Nanobody recognition of a BON domain-containing protein

The target was a BON domain-containing protein from Chloroflexota, and the sequence used may represent one domain of it: MIETKTTQSDIDIQAALRQVLTSAEYAPLTHDRRHVEIAVQDGVVTVSGHVKTPQTVLYLRNRAATIPGVKAVQIENLFDDETIRREVGKVIPYGVQVRVEYGTVILTGQIPQDTSVEELVKRVALVPGVHRVITTF

Its site was a largely helical surface flanked by a loop and a strand. The binder was a nanobody (VHH), which began as: QVQLQESGGGLVQAGGSLRLSCAGSGRLSDYAALAWFRQAPGKEREFVSSIDNLYGLTVYRDSVKGRFTIARDNAANAVYLQMNSLKPEDTAVYYCAAIAARTSRAYWGQGTQVTVSS

The predicted pose of the binder on its target:
């Protein structure tokens, strides 16, 4: 069994990333940071959660990479609402409109008469990053 | 490992323009992203702009958005920062960085001084 230790370097990296999240450097993080989690282990930074745009995903990866001691940055579990909205748009029928708020998908409009709401919700829920689906119909 | 060298800095009056260039010893297109940072005396190094390799998505610090433009030229193996409407607050040493694709490790240039007089 491999024992996991938090090193002093990992503590310093975590502190620097907390400062990035709270800084005025990049305004989209003012609201997005509440939906982002950062973990550091052995110089590997993992960023996870939800942001509004892919630019913010790239900002976080690139900014984390510049912190002294970082050996790698992992973002496979960091999602953005703009990409989610686009991917959801590929699996919804004509007449349905989509809004996404930090992984919550809100479907509105009118569905075709031959559309199962249950099946539509299941399809949308399979889009990476979706963690809740709300419909008005 | 890439070696980066910035150029194009200098003295300019407020409202003026400068174009910074960053040349690499290896293929810059092999990196995940290229970025510009800056550091004024007594301040921490701060993010200015980045450009992603895969889709060319750009990110800007809020205070420079609309005034600065990052661009890459793969044929010239360079990344540029066009700086317009310069302000005294933009005075700093500007650094180029390349972000490794696999590790996301950053490699830095030596910096070029930009001074904006009022």
């Amino acid at each position: 069994m491999i024992e996991t230790k938090t090193t002093q370097s990992d503590i310093d990296i975590q502190a620097a990333l907390r400062q990035v999240l709270t800084s005025a450097e990049y305004a989209p993080l003012t609201h997005d940071r509440r939906h982002v989690e950062i973990a550091v282990q052995d110089g590997v930074v993992t960023v996870s959660g939800h942001v509004k745009t892919p630019q913010t995903v790239l900002y976080l990866r690139n900014r984390a990479a510049t912190i002294p001691g970082v050996k790698a940055v992992q973002i496979e579990n960091l999602f953005d609402d703009e990409t989610i909205r686009r991917e959801v748009g590929k699996v919804i029928p004509y007449g349905v409109q989509v809004r996404v708020e930090y992984g919550t998908v809100i479907l509105t409009g009118q569905i075709p008469q031959d559309t199962s709401v249950e099946e539509l919700v299941k399809r949308v829920a399979l889009v990476p990053g979706v963690h809740r689906v709300i419909t008005t119909f | 490992q890439v070696q980066l060298q910035e150029s194009g800095g200098g003295l300019v009056q407020a409202g003026g323009s400068l174009r910074l260039s960053c040349a690499g010893s290896g293929r810059l297109s092999d990196y995940a992203a290229l970025a510009w940072f800056r550091q004024a005396p007594g301040k921490e190094r701060e993010f200015v702009s980045s450009i992603d390799n895969l889709y060319g998505l750009t990110v800007y610090r809020d205070s420079v958005k609309g005034r600065f433009t990052i661009a890459r030229d793969n044929a010239a193996n360079a990344v540029y920062l066009q700086m317009n409407s310069l302000k005294p607050e933009d005075t700093a040493v500007y650094y180029c960085a390349a972000i490794a694709a696999r590790t996301s490790r950053a490699y830095w240039g030596q910096g070029t001084q930009v001074t904006v007089s009022s």

Residues are numbered sequentially along each chain, not by an antibody scheme. At the start, the binder's CDR2 lay over target P54, Q55, L58 and Y59, its framework met target E25, R63 and T66, and its CDR3 reached target A65 and V73. Every structure, gain, loss and unchanged result described here was computed, not measured. Mutations always refer to the binder.

1. D52→N was predicted to destabilize the complex severely. The CDR2 aspartate had rested against target L58, and with asparagine no reliable binding arrangement emerged. The two side chains are similar in size, so the lost charge or altered hydrogen bonding may have mattered, although the contact with a leucine does not explain why.

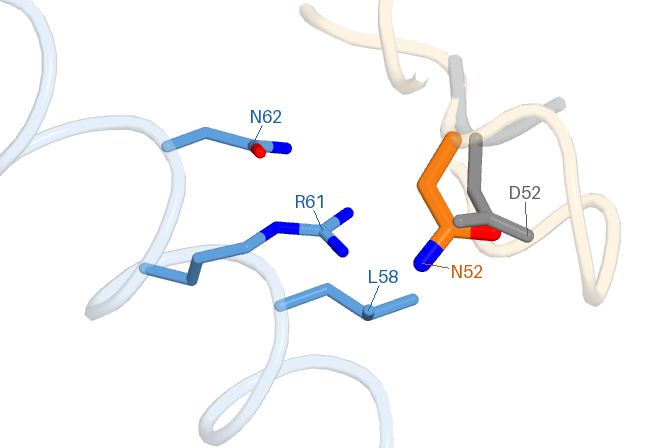
D52→N laid onto the earlier pose near target L58, R61 and N62, with the old side chain gray, the new one orange and target residues blue. Dashes in these pictures mark polar contacts in a single prediction; some don't hold up in repeat predictions, and the text doesn't count them.

2. With V59→I/S104→W, the modelled interface deteriorated. In CDR2, isoleucine kept the valine's contacts with target Y26, Q55 and Y59 and added L58. In CDR3, tryptophan stayed against target V73, hydrogen-bonded to its backbone and reached target R61. Binder L57 lost touch with target P54, but the new contacts otherwise offered no explanation for the decline.

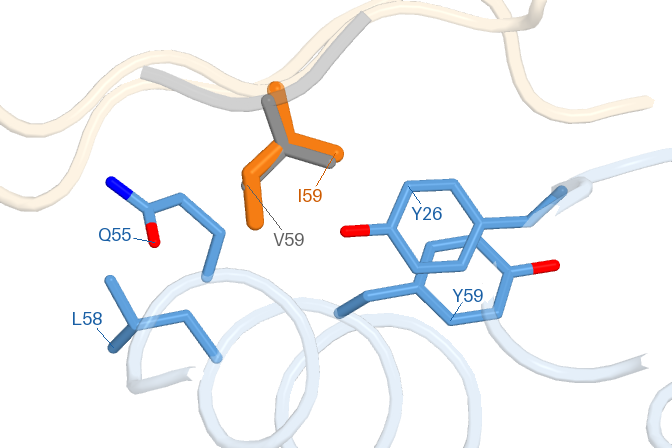
V59→I among target Y26, Q55, L58 and Y59.

3. A33→V was predicted to diminish binding sharply. This CDR1 alanine had only grazed target R61 and N62, yet the valine variant could not be placed with confidence. A branched, nonpolar side chain may have been too bulky beside these polar residues.

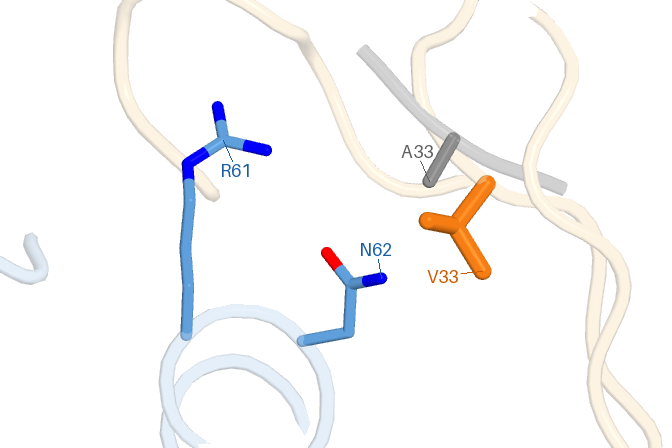
A33→V beside target R61 and N62.

4. The predicted effect of A100→G/A106→Y was strongly negative. In CDR3, A100 had made no consistent target contact, while A106 had leaned on target T66. The variant had no dependable pose. Tyrosine might have crowded the helix, or glycine loosened the loop, but this pair could not separate the possibilities.

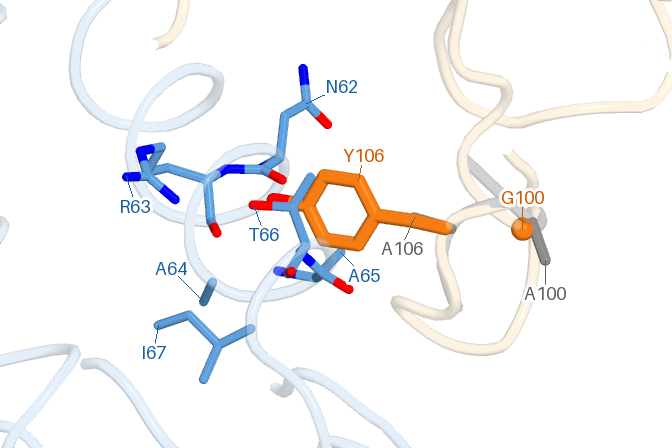
A100→G/A106→Y laid onto the earlier pose, alongside target N62 through I67.

5. D52→K was predicted to destabilize the complex greatly. The aspartate beside target L58 gave way to a longer, positive side chain, and again no credible pose resulted. Both replacements removed a negative charge near target R61, suggesting an electrostatic role, though no salt bridge had been seen there.

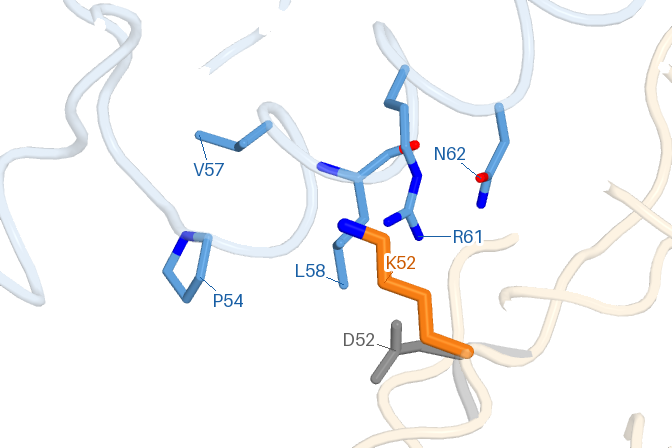
D52→K laid onto the earlier pose near target P54, L58, R61 and N62.

6. T103→S left the modelled interface essentially unchanged. Either residue joined CDR3 to target V73 through a hydrogen bond between backbones, which presumably made the threonine's methyl group dispensable. The starting sequence remained the best design so far.

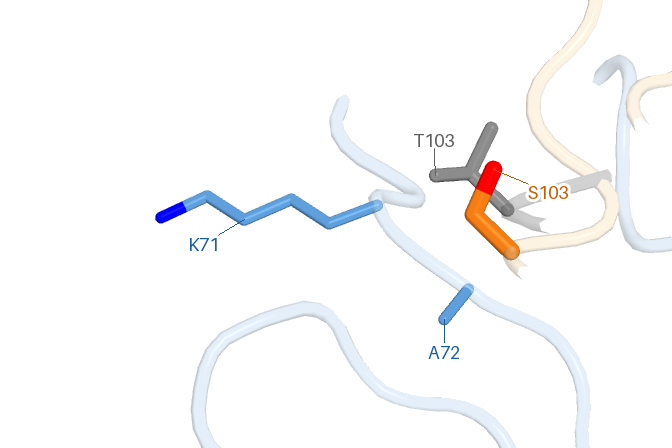
T103→S next to target K71 and A72.

7. S50→A/S104→L was predicted to boost binding. In CDR2, a serine that had brushed target N62 became an alanine seated against target L58. In CDR3, leucine extended the contact with target V73 to R61 and I75. Binder V59 also gained target L58, while binder D62 lost its close contact with target A27. Both mutations put nonpolar groups against nonpolar ones, a plausible source of the gain, and both were carried forward.

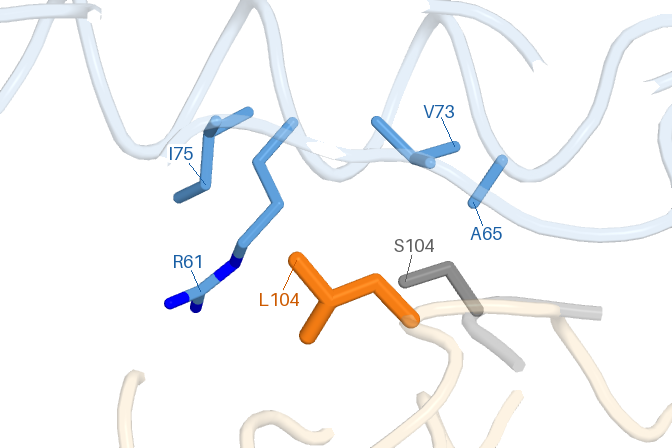
S104→L near target R61, A65, V73 and I75.

8. The modelled interface improved greatly with L57→I/I99→L/A101→R/L104→S. CDR2 residue 57 kept target P54 and Q55 but released L58. In CDR3, L99 spread across target R61, N62 and A65, where isoleucine had met only A65. Residue 101, previously without a steady partner, hydrogen-bonded through its backbone to target R61. The restored S104 gave up target I75, stayed against V73 and also hydrogen-bonded to R61. Framework F47 gained target N62 but lost a backbone hydrogen bond to E25. Closer engagement of target R61 may have driven the improvement, although no single mutation could be credited. This variant became the best design so far.

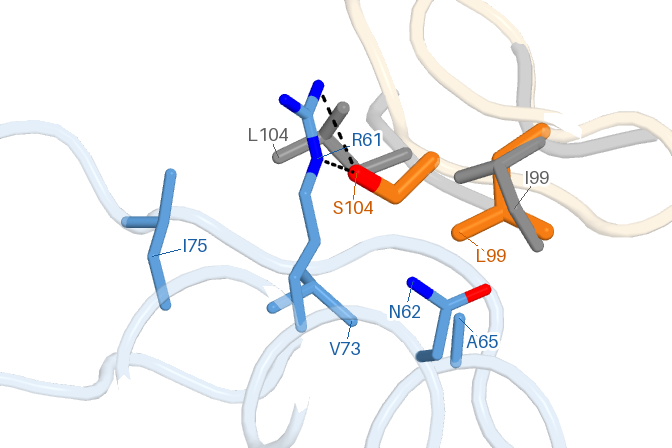
I99→L and L104→S with target R61, N62, A65, V73 and I75.

9. T58→L/A100→G/R101→H/S104→K was predicted to diminish binding drastically. Binder T58, in CDR2, had lightly touched target Q55 and L58, and A100 had skimmed target R61. Binder R101 and S104 had both hydrogen-bonded to that arginine. The variant yielded no trustworthy pose. Lysine in place of a small hydrogen-bonding partner might have repelled target R61, but the other mutations could equally have contributed.

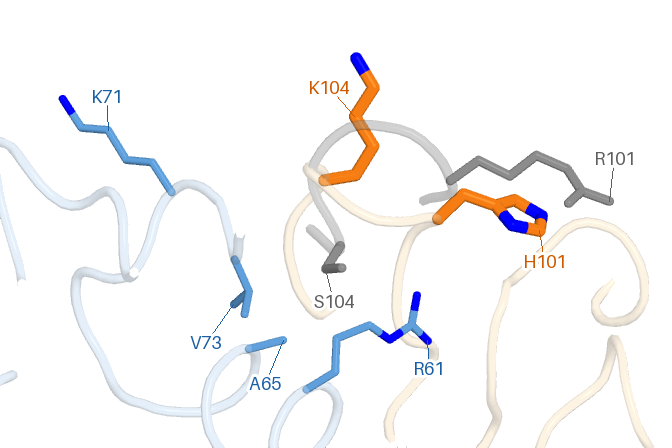
R101→H and S104→K near target R61, A65, K71 and V73.

10. A33→S was predicted to stabilize the complex. The alanine had made only glancing contact with target L58 and N62, whereas serine formed a hydrogen bond to N62. A hydroxyl apparently supplied a partner for the target's amide while adding little bulk. The serine was kept in the best design so far.

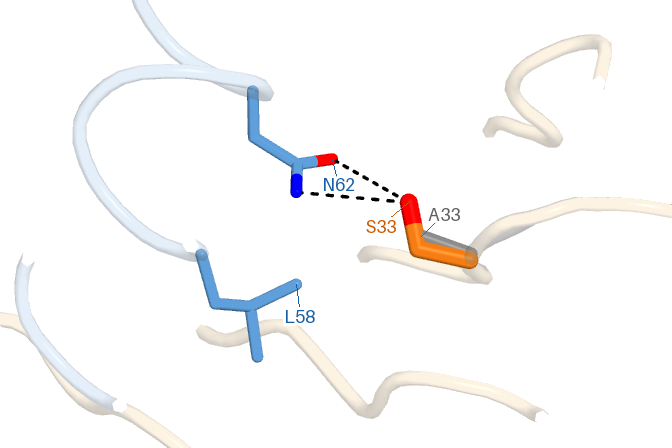
A33→S beside target L58 and N62.

11. For S33→K, the predicted effect was heavily negative. The serine that had bonded to target N62 was gone, and no convincing pose was found. As with valine, size was a likely problem, perhaps compounded by a positive charge near target R61.

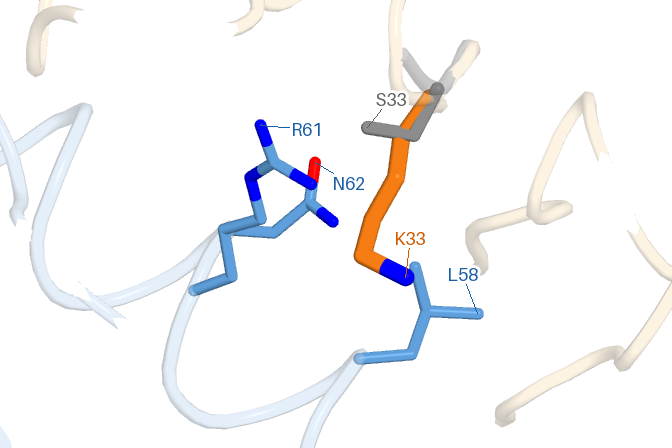
S33→K laid onto the earlier pose near target L58, R61 and N62.

12. I57→L/V59→I/S104→G/A106→L made the modelled interface deteriorate markedly. Binder L57 held target P54 but not Q55, and I59 reached nothing that valine had not. Glycine forfeited the hydrogen bond from position 104 to target R61 and scarcely met V73. Leucine at 106 pressed more closely on target A65 and T66, but elsewhere binder F47, D62 and L99 lost contact with target R63, E25 and N62, respectively. These scattered losses probably outweighed the local gain.

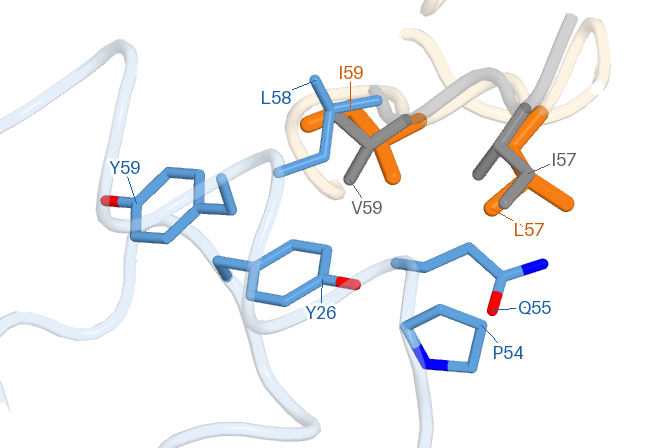
I57→L and V59→I with target Y26, P54, Q55, L58 and Y59.

13. A100→G had a neutral predicted effect and was not retained. Alanine and glycine alike made only marginal contact with target R61. This tolerance suggested that the accompanying mutations were responsible in variants 4 and 9, though those had different backgrounds.

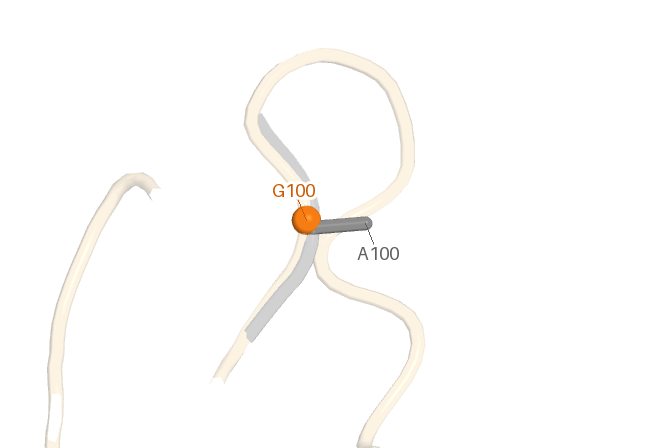
A100→G, with no target residue close enough to be drawn.

14. S33→A/A50→Y was predicted to diminish binding. Position 33 lost its hydrogen bond to target N62, while the tyrosine made its own bond to N62 and lay against target Y59 instead of L58. The binder shifted: its F47, I57 and V59 lost target Y59, P54 and Q55, respectively, as its Y55 picked up P54 and Q55 and F47 met E25. Reversing the favorable serine mutation probably cost something, and the large ring may have forced the shift.

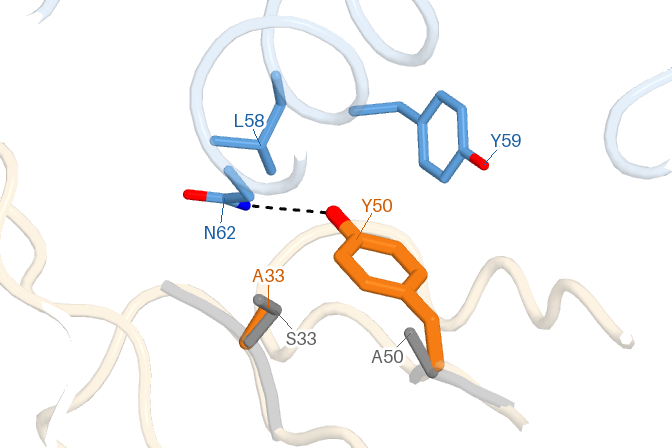
S33→A/A50→Y near target L58, Y59 and N62, with the old binder laid onto the new pose.

15. S33→M/A35→P/I51→V/V59→A was predicted to destabilize the complex substantially. Methionine touched target Y59 and N62 without the serine's hydrogen bond. Binder positions 35, in CDR1, and 51, in CDR2, had little target contact before or after. Alanine at 59 retained target Y59 but surrendered Y26, Q55 and L58. The pose moved, separating binder A50 and D52 from target L58, which binder L54 now met. A smaller residue at 59 and a larger one at 33 may together have unseated CDR2, though an effect of proline on the fold could not be excluded.

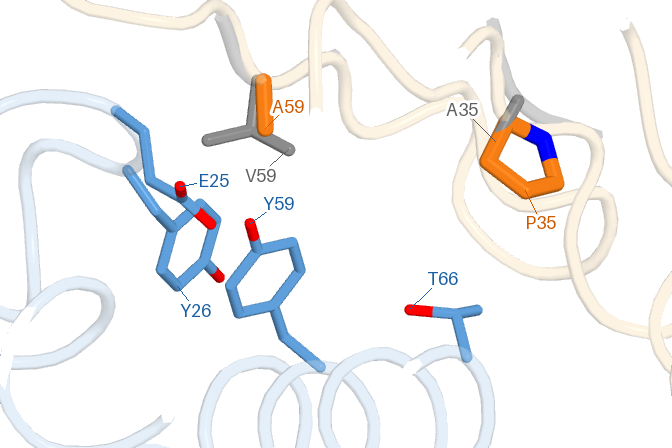
A35→P and V59→A near target E25, Y26, Y59 and T66, with the old binder laid onto the new pose.

16. R101→S made no appreciable difference to predicted binding. Serine preserved the backbone hydrogen bond to target R61, implying that the long, charged side chain contributed little. Arginine stayed in the best design so far.

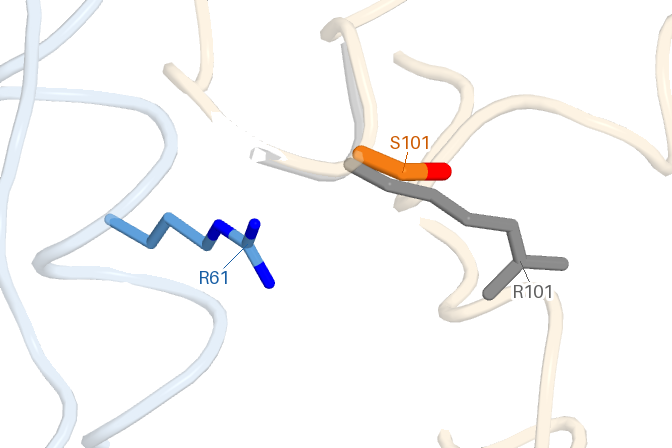
R101→S beside target R61.

17. With S33→H/I57→W, the modelled interface deteriorated badly. Histidine hydrogen-bonded to target R61 and N62 and touched L58, while tryptophan kept target P54 but lost Q55. Binder A100 and S104 gained contact with target R61, and binder L99 lost it. The added hydrogen bonds made the result hard to explain from contacts alone, although either ring may have been too bulky.

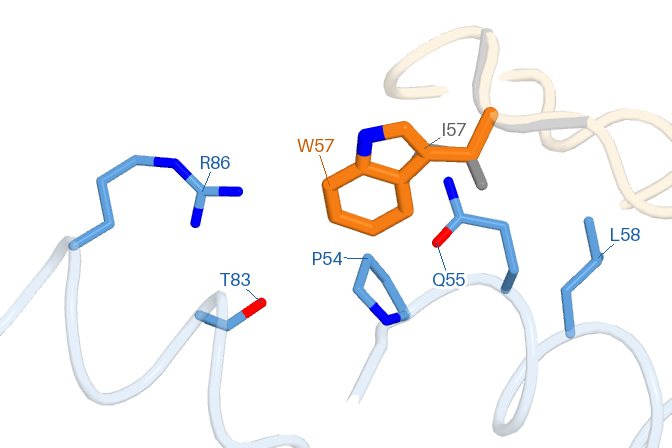
I57→W with target P54, Q55, L58, T83 and R86.

The best design overall came from variant 10 and carried A33→S/S50→A/L57→I/I99→L/A101→R. Its modelled interface was confidently placed and greatly improved over the start. Its sequence was: QVQLQESGGGLVQAGGSLRLSCAGSGRLSDYASLAWFRQAPGKEREFVSAIDNLYGITVYRDSVKGRFTIARDNAANAVYLQMNSLKPEDTAVYYCAALARRTSRAYWGQGTQVTVSS

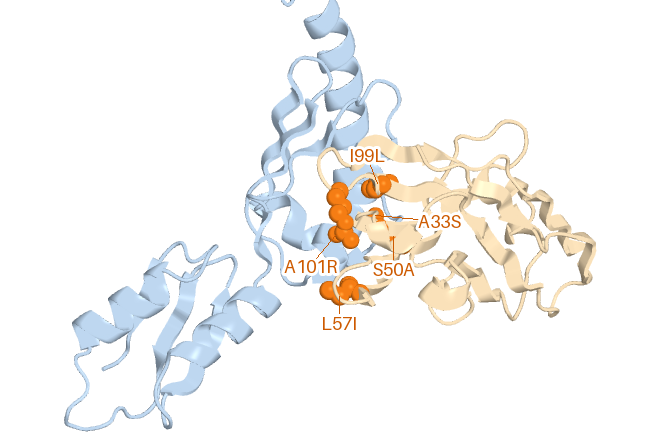
The final complex, with the target pale blue, the binder pale orange and side chains that differ from the start as orange spheres.

The predictions favored a binder that covered the target's helical surface with compact nonpolar side chains. Binder A50, I57 and V59 shared the patch formed by target Y26, P54, Q55, L58 and Y59, and binder L99 spanned target R61, N62 and A65. These preferences came from combined mutations and were less firmly established individually. The framework, never varied, added aromatic contacts from F47 to target Y59 and R63 and from F37 and W108 to target T66, along with a salt bridge from binder R61 to target E25 and hydrogen bonds from binder D62 to the backbone of the same region.

The clearest predicted preferences were a small hydroxyl side chain at binder position 33, facing target N62, and aspartate at 52. Serine at 104 offered a hydrogen bond to target R61, although leucine there also appeared in an improved variant. Positions 101 and 103 bonded through their backbones to target R61 and V73 and accepted serine, while 100 tolerated glycine. The predictions argued against larger side chains at 33 and against removing the charge at 52, and more tentatively against bulk at 50, 57 and 106 or replacing V59. Extra contacts alone did not ensure a better modelled complex.